Fitting a Minibinder to a HotDog Domain

An exposed strand beside a helix poses two chemical problems for a binder. Backbone groups that give up water need new hydrogen-bond partners, and the surrounding side chains, some oily and some charged, need compatible neighbours. Here the site belongs to a bacterial HotDog ACOT-type domain-containing protein. All structures are computer models, and every effect on binding is predicted from them rather than measured.

Target sequence: MRELVLPNDTNSHGNVLGGKVLHLMDLACAMVAMRHCRRPVVTAAMDNVEFLAPIPGGHFMILKAMVNHTGHSSMEIGVRVEGEDPRTGDITHTSSAYLTFVALDDLKNPVEVPELTPTSEIEKRRFQEASERAQARKKHRQD

Starting binder, 64 residues: MKKRKNIELVIVLAVEESPKNGKLIEVPAGVFNFNDDPSFTEEEVEELEELFFEKVKEIVEENQ

Structure prediction before any mutation:
């Protein structure tokens, strides 16, 4: 995994800092990726990181992670972070990102992952959009 | 090779003030399958929960 270096400044006025949120997003996505492929994984890319709102103390932080797309050895996981006020039940979309992982064998070489079979209209759209992001990344690197 | 459905997990943390220093800490609350037709068994979700919570505790300790 490439280490993402983020500010460690803590907001003592009761909000979770974006660097910790990013670390938690990476962890959540890595867990999903590992269970998809049953192999160790490394983070290869992170796209479209958005920090939309802070999460106050006393709230729940909810991370929703799903596999959007698979290549041969790669997996894109989408993650959405929400804050929930447990007193009211109000939900706020606070952060999101797309993370790409590569599955590794015992020699740390890329290894094939199971194919994803999208079934709903939404899943098919997410799959297609993720495929376009992956193609754009390859094109950028080759240029 | 076996195909898989879209895999979705929901992870919940409670955001609390540390009694030690007043900084915000994330306390693991649960890991759940996202939908009613999950790719993970309940045993697999429990394994993820243990691994995730252990790692979250490490992150929180490093930042206290």
């Amino acid at each position: 995994m490439r280490e993402l270096v983020l500010p460690n400044d803590t907001n003592s006025h009761g909000n979770v800092l974006g660097g910790k949120v990013l670390h938690l997003m990476d962890l959540a996505c890595a867990m999903v990726a590992m269970r998809h492929c049953r192999r160790p994984v490394v983070t290869a890319a992170m796209d479209n990181v958005e920090f939309l709102a802070p999460i106050p103390g006393g709230h729940f932080m909810i991370l929703k992670a799903m596999v959007n797309h698979t290549g041969h050895s790669s997996m894109e996981i989408g993650v959405r972070v929400e804050g929930e006020d447990p007193r009211t039940g109000d939900i706020t979309h606070t952060s999101s990102a797309y993370l790409t992982f590569v599955a590794l064998d015992d020699l740390k070489n890329p290894v094939e992952v199971p194919e994803l079979t999208p079934t709903s209209e939404i899943e098919k759209r997410r799959f297609q959009e993720a495929s376009e992001r992956a193609q754009a990344r390859k094109k950028h690197r080759q240029d | 090779m076996k195909k898989r459905k879209n895999i979705e997990l929901v992870i919940v943390l409670a955001v609390e003030e540390s009694p030690k220093n007043g900084k915000l800490i994330e306390v693991p609350a649960g890991v759940f399958n996202f939908n009613d037709d999950p790719s993970f068994t309940e045993e697999e979700v429990e394994e993820l929960e243990e691994l995730f919570f252990e790692k979250v505790k490490e992150i929180v300790e490093e930042n206290q």

The binder's first strand pairs with the target strand around M61, L63 and A65, while its helix lies against the target helix that runs through H23 and R35. Each candidate is made from, and compared with, the best design so far, called the incumbent.

The predicted binding outcome for L51E, against the starting design, is a wash. Neither leucine nor glutamate at this helix position keeps a steady hold on the target, which may explain why a new charge matters so little. The incumbent stays.

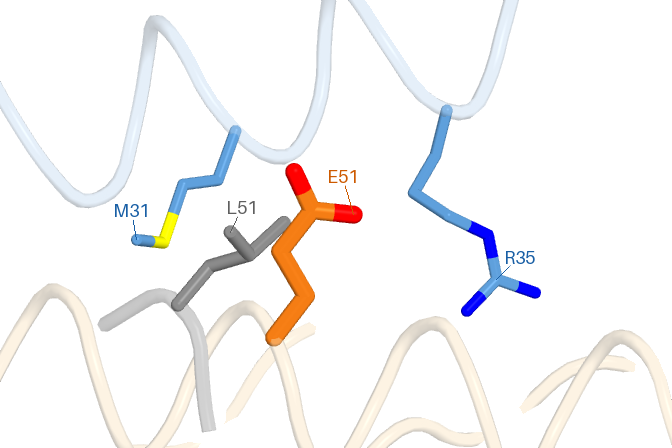
Binder L51E near target M31 and R35, with the old side chain gray, the new one orange and target residues blue. Throughout, dashed lines are the polar contacts of just the one model drawn; the text counts only contacts that most of the models share.

Following V45D, predicted affinity increases greatly. Valine at this helix position has no lasting target contact, whereas aspartate forms a salt bridge with target R35. Binder N33 also gains a hydrogen bond to that arginine. Pairing the positive charge probably drives the gain, and V45D is carried forward.

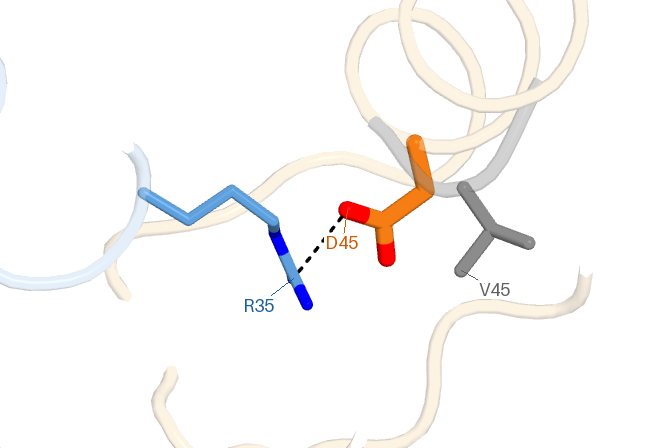
Binder V45D with target R35.

With K5H and L9P together, modelled binding suffers severely. Binder K5 only grazes the target, but L9 rests against target A28, M31 and V32 and pairs its backbone with A65. The candidate binds in a different orientation, with P9 beside target F60 and M61. Proline lacks an amide hydrogen and suits a paired strand poorly, making it the likelier culprit, although the substitutions are not separated. Neither is kept.

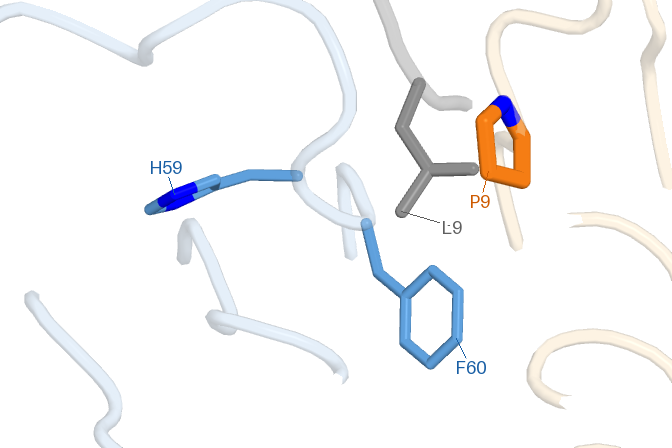
Binder L9P in overlaid models, with target H59 and F60.

With F52V, the modelled complex seems more tightly bound. Phenylalanine in the binder helix touches target M31 and R35, while valine touches only M31. The smaller side chain may let the partners settle together, since binder N6 now reaches target M66 and binder V12 reaches target F60, but other contacts are lost and the cause is uncertain. This candidate becomes the incumbent.

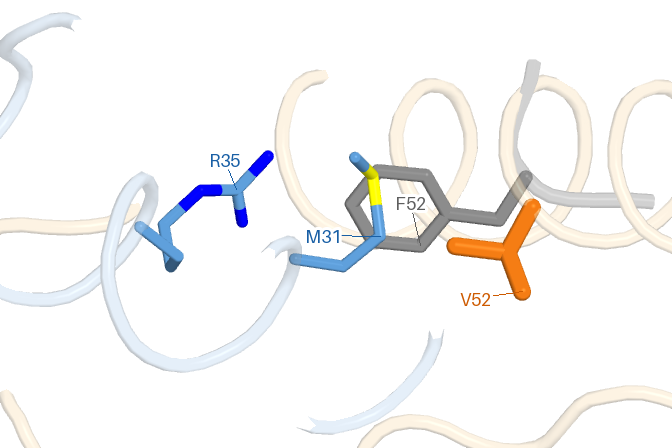
Binder F52V with target M31 and R35.

The A14V variant is predicted to bind much like the incumbent. Both residues lie against target F60 from the first strand, and valine's extra carbons find no new partner. Alanine stays.

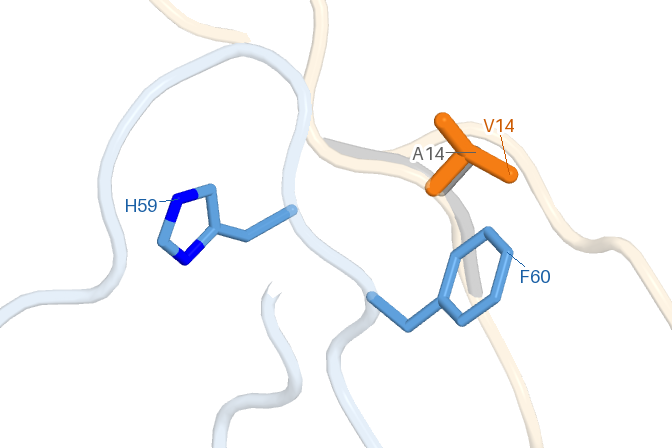
Binder A14V with target H59 and F60.

Should the binder carry K55E, its affinity is expected to hold about steady. Lysine in the helix leans on target L27 and M31, and glutamate still reaches L27. Tolerance of the charge reversal suggests that the hydrocarbon stem supplies the contact. The substitution is not adopted.

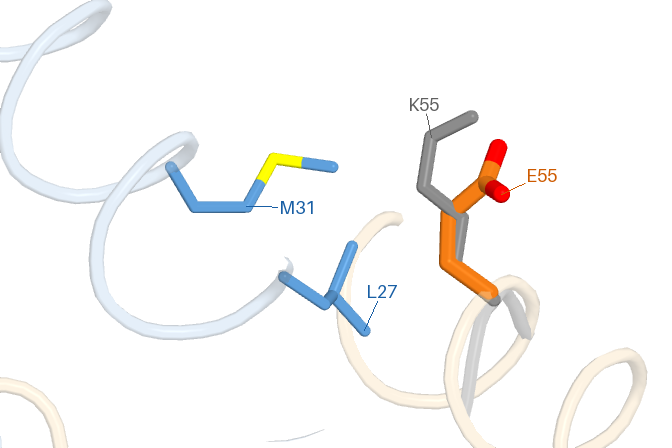
Binder K55E with target L27 and M31.

For L13E, the predicted outcome is a large loss. In the incumbent, this strand leucine nestles against target L24 and M61 and pairs its backbone with M61. The candidate cannot be placed reliably, so its contacts are unknown, but stripping water from a carboxylate beside nonpolar residues is probably costly.

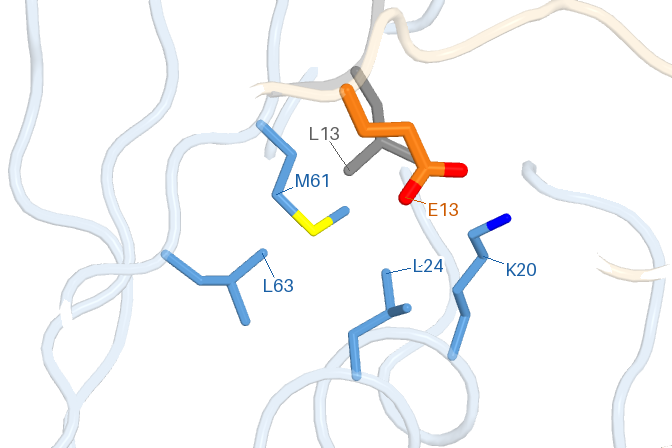
Binder L13E with target K20, L24, M61 and L63.

Following I11M and I59S, computed affinity decreases sharply. Methionine preserves the strand's contacts with target A28 and L63. In the helix, serine trades isoleucine's packing against target H23, L24 and L27 for a hydrogen bond to target K20. Lost nonpolar cover is a plausible cause, though flexible methionine may also fit less well. Both are set aside.

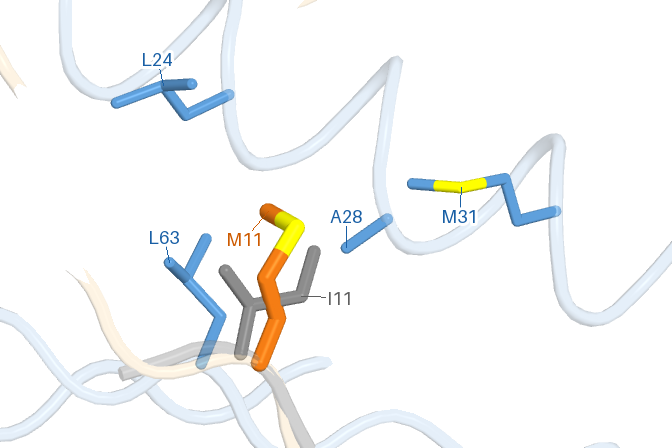
Binder I11M with target L24, A28, M31 and L63.

As for L24W with F40L, predicted binding suffers greatly. Binder L24, on the second strand, ordinarily meets target G14, N15 and G57, and binder F40, in a loop, lies against target R35 and R38. No dependable arrangement emerges for the candidate. Tryptophan may be too bulky, or leucine a poor replacement for an aromatic ring beside arginines, and the pair cannot distinguish these explanations.

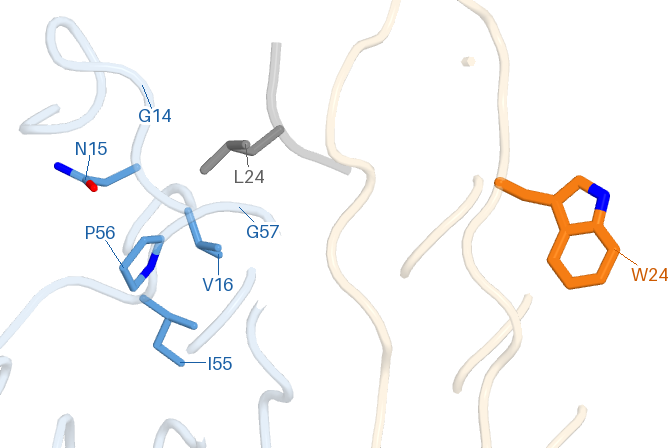
Binder L24W in overlaid models, with target G14, N15, V16, I55, P56 and G57.

With R4N, the computed complex seems more loosely bound. This loop arginine hydrogen-bonds to the backbone of target H36, rests against H36 and P114, and makes backbone bonds with target E115 and T117. Asparagine holds none of these steadily. Binder E8 now pairs with target A65, suggesting that the strand slips. Arginine stays.

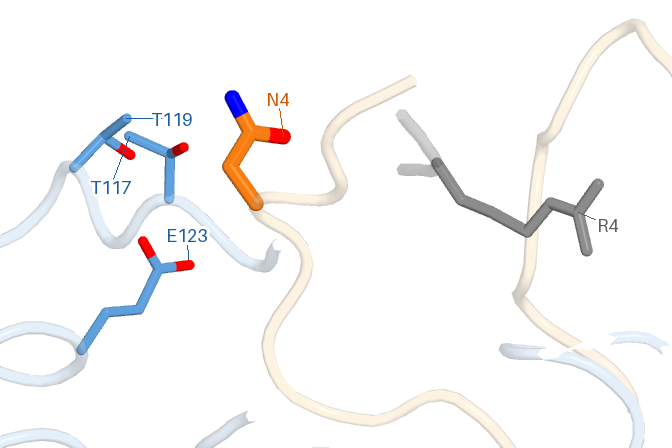
Binder R4N in overlaid models, with target T117, T119 and E123.

The variant combining N33V and D36K is predicted to be a stronger binder than the incumbent. Position 33, on the second strand, only brushes target R35 before and after. At loop position 36, an aspartate with no steady partner becomes a lysine that hydrogen-bonds to target T119 and forms a salt bridge with target E123. These bonds offer an explanation, but neither substitution is tested alone. Both are carried forward.

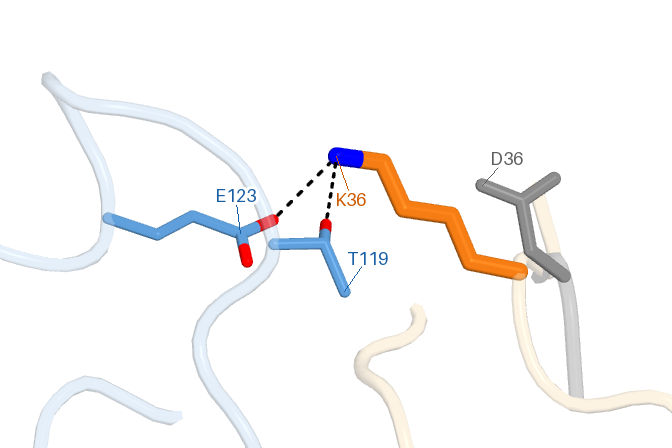
Binder D36K with target T119 and E123.

Should the binder carry R4M, its affinity is expected to fall steeply. The binder sits differently, leaving methionine in faint contact with target G58, F60 and P86. Methionine is long but cannot reproduce arginine's hydrogen bond to target H36, so length alone appears insufficient.

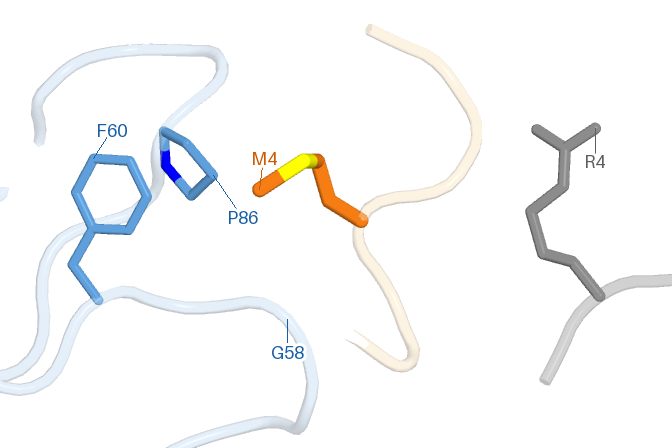
Binder R4M in overlaid models, with target G58, F60 and P86.

The computed outcome for M1H with E17P is a heavy loss. The binder changes orientation, and its first residue loses contact with target E115. Binder E17 has no steady partner, and its replacement merely skims target E123. Proline may distort the first strand, but the contacts do not settle which substitution is responsible. Neither is kept.

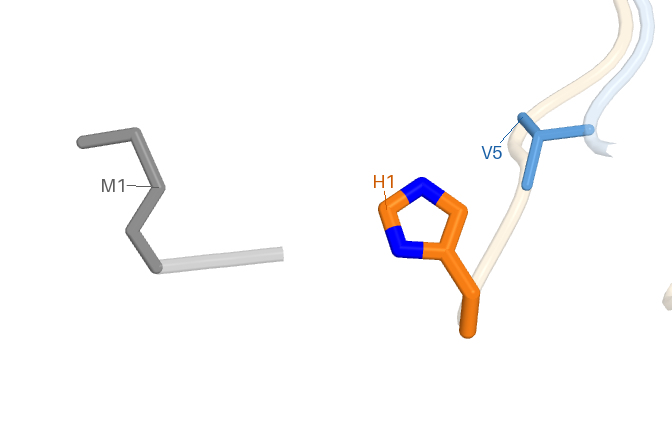
Binder M1H in overlaid models, with target V5.

Following L13S and K36R, predicted affinity decreases. Serine keeps the backbone bond to target M61 but gives up packing against target L24 and M61. Arginine keeps the salt bridge to target E123 but loses the hydrogen bond to T119. Either change could contribute, and the incumbent stands.

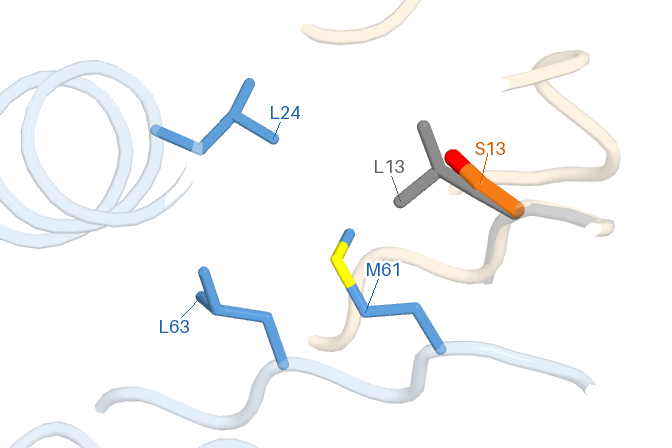
Binder L13S with target L24, M61 and L63.

In the case of L13K, modelled binding suffers badly. As with glutamate, no trustworthy placement is found. Since both charges fare poorly, the likely difficulty is putting any charge against the oily surface of target L24 and M61.

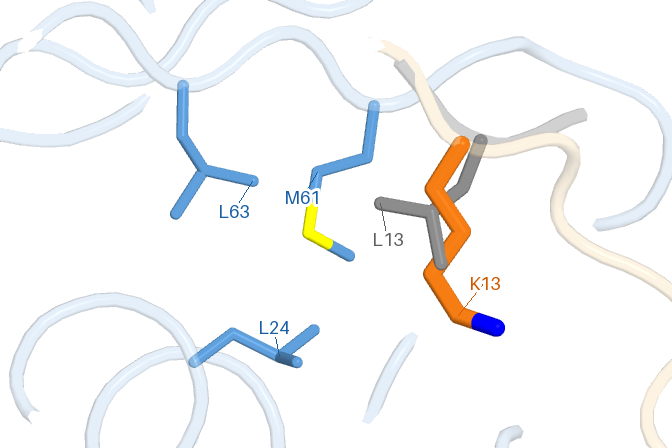
Binder L13K with target L24, M61 and L63.

With R4T, the predicted complex seems less tightly held. Threonine only just reaches target T117, and the bonds to target H36 and E115 disappear. Taken with asparagine and methionine, this suggests that the position needs both reach and a hydrogen-bonding tip, even with the like charge of target R38 nearby.

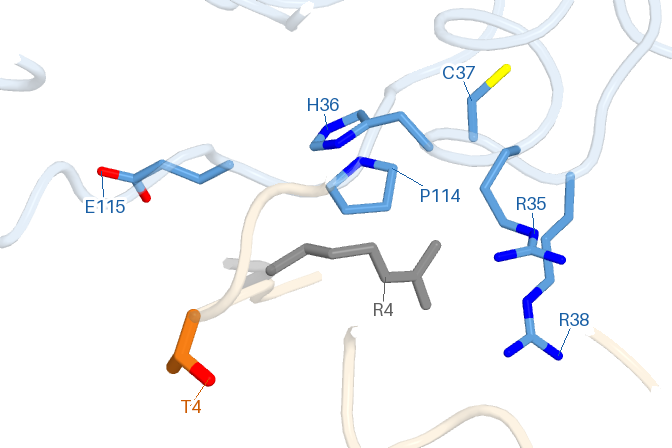
Binder R4T with target R35, H36, C37, R38, P114 and E115.

The L13G variant is predicted to be a far weaker binder than the incumbent. Its backbone bond to target M61 survives, but no side chain covers target L24 and M61, and binder I11 and V12 also lose some packing. Avoiding charge is apparently not enough: the position seems to need nonpolar bulk, and glycine may loosen the strand as well.

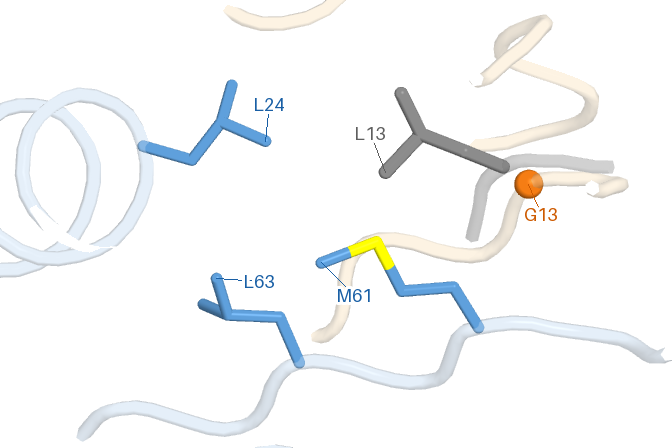
Binder L13G with target L24, M61 and L63.

The best design overall carries V45D, F52V, N33V and D36K. It is predicted to bind far better than the start, and its interface is modelled with confidence.

Final sequence: MKKRKNIELVIVLAVEESPKNGKLIEVPAGVFVFNKDPSFTEEEDEELEELVFEKVKEIVEENQ

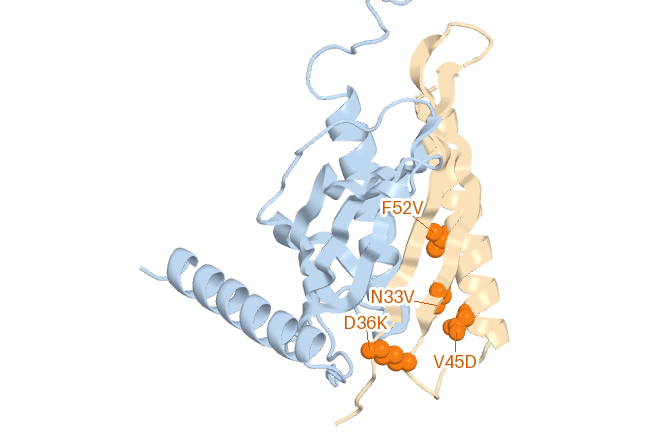
The final complex, with the target pale blue, the binder pale orange and the side chains changed by V45D, F52V, N33V and D36K as orange spheres.

For this target, the predictions favor a binder strand that pairs through L9, I11, L13 and V15 while covering the adjacent nonpolar surface, notably with leucine at position 13. Along the binder helix they favor aspartate at 45 opposite target R35, and valine over phenylalanine at 52 beside target M31. In the loops they favor arginine at 4, reaching the backbone of target H36. Lysine at binder position 36, near target E123, and isoleucine at binder position 59 are supported only by paired substitutions.

The changes tried at binder positions 14, 51 and 55 make little predicted difference. The models argue against charged or very small residues at 13, against side chains at 4 that lack arginine's reach or polar tip, and, less certainly, against proline in the pairing strand.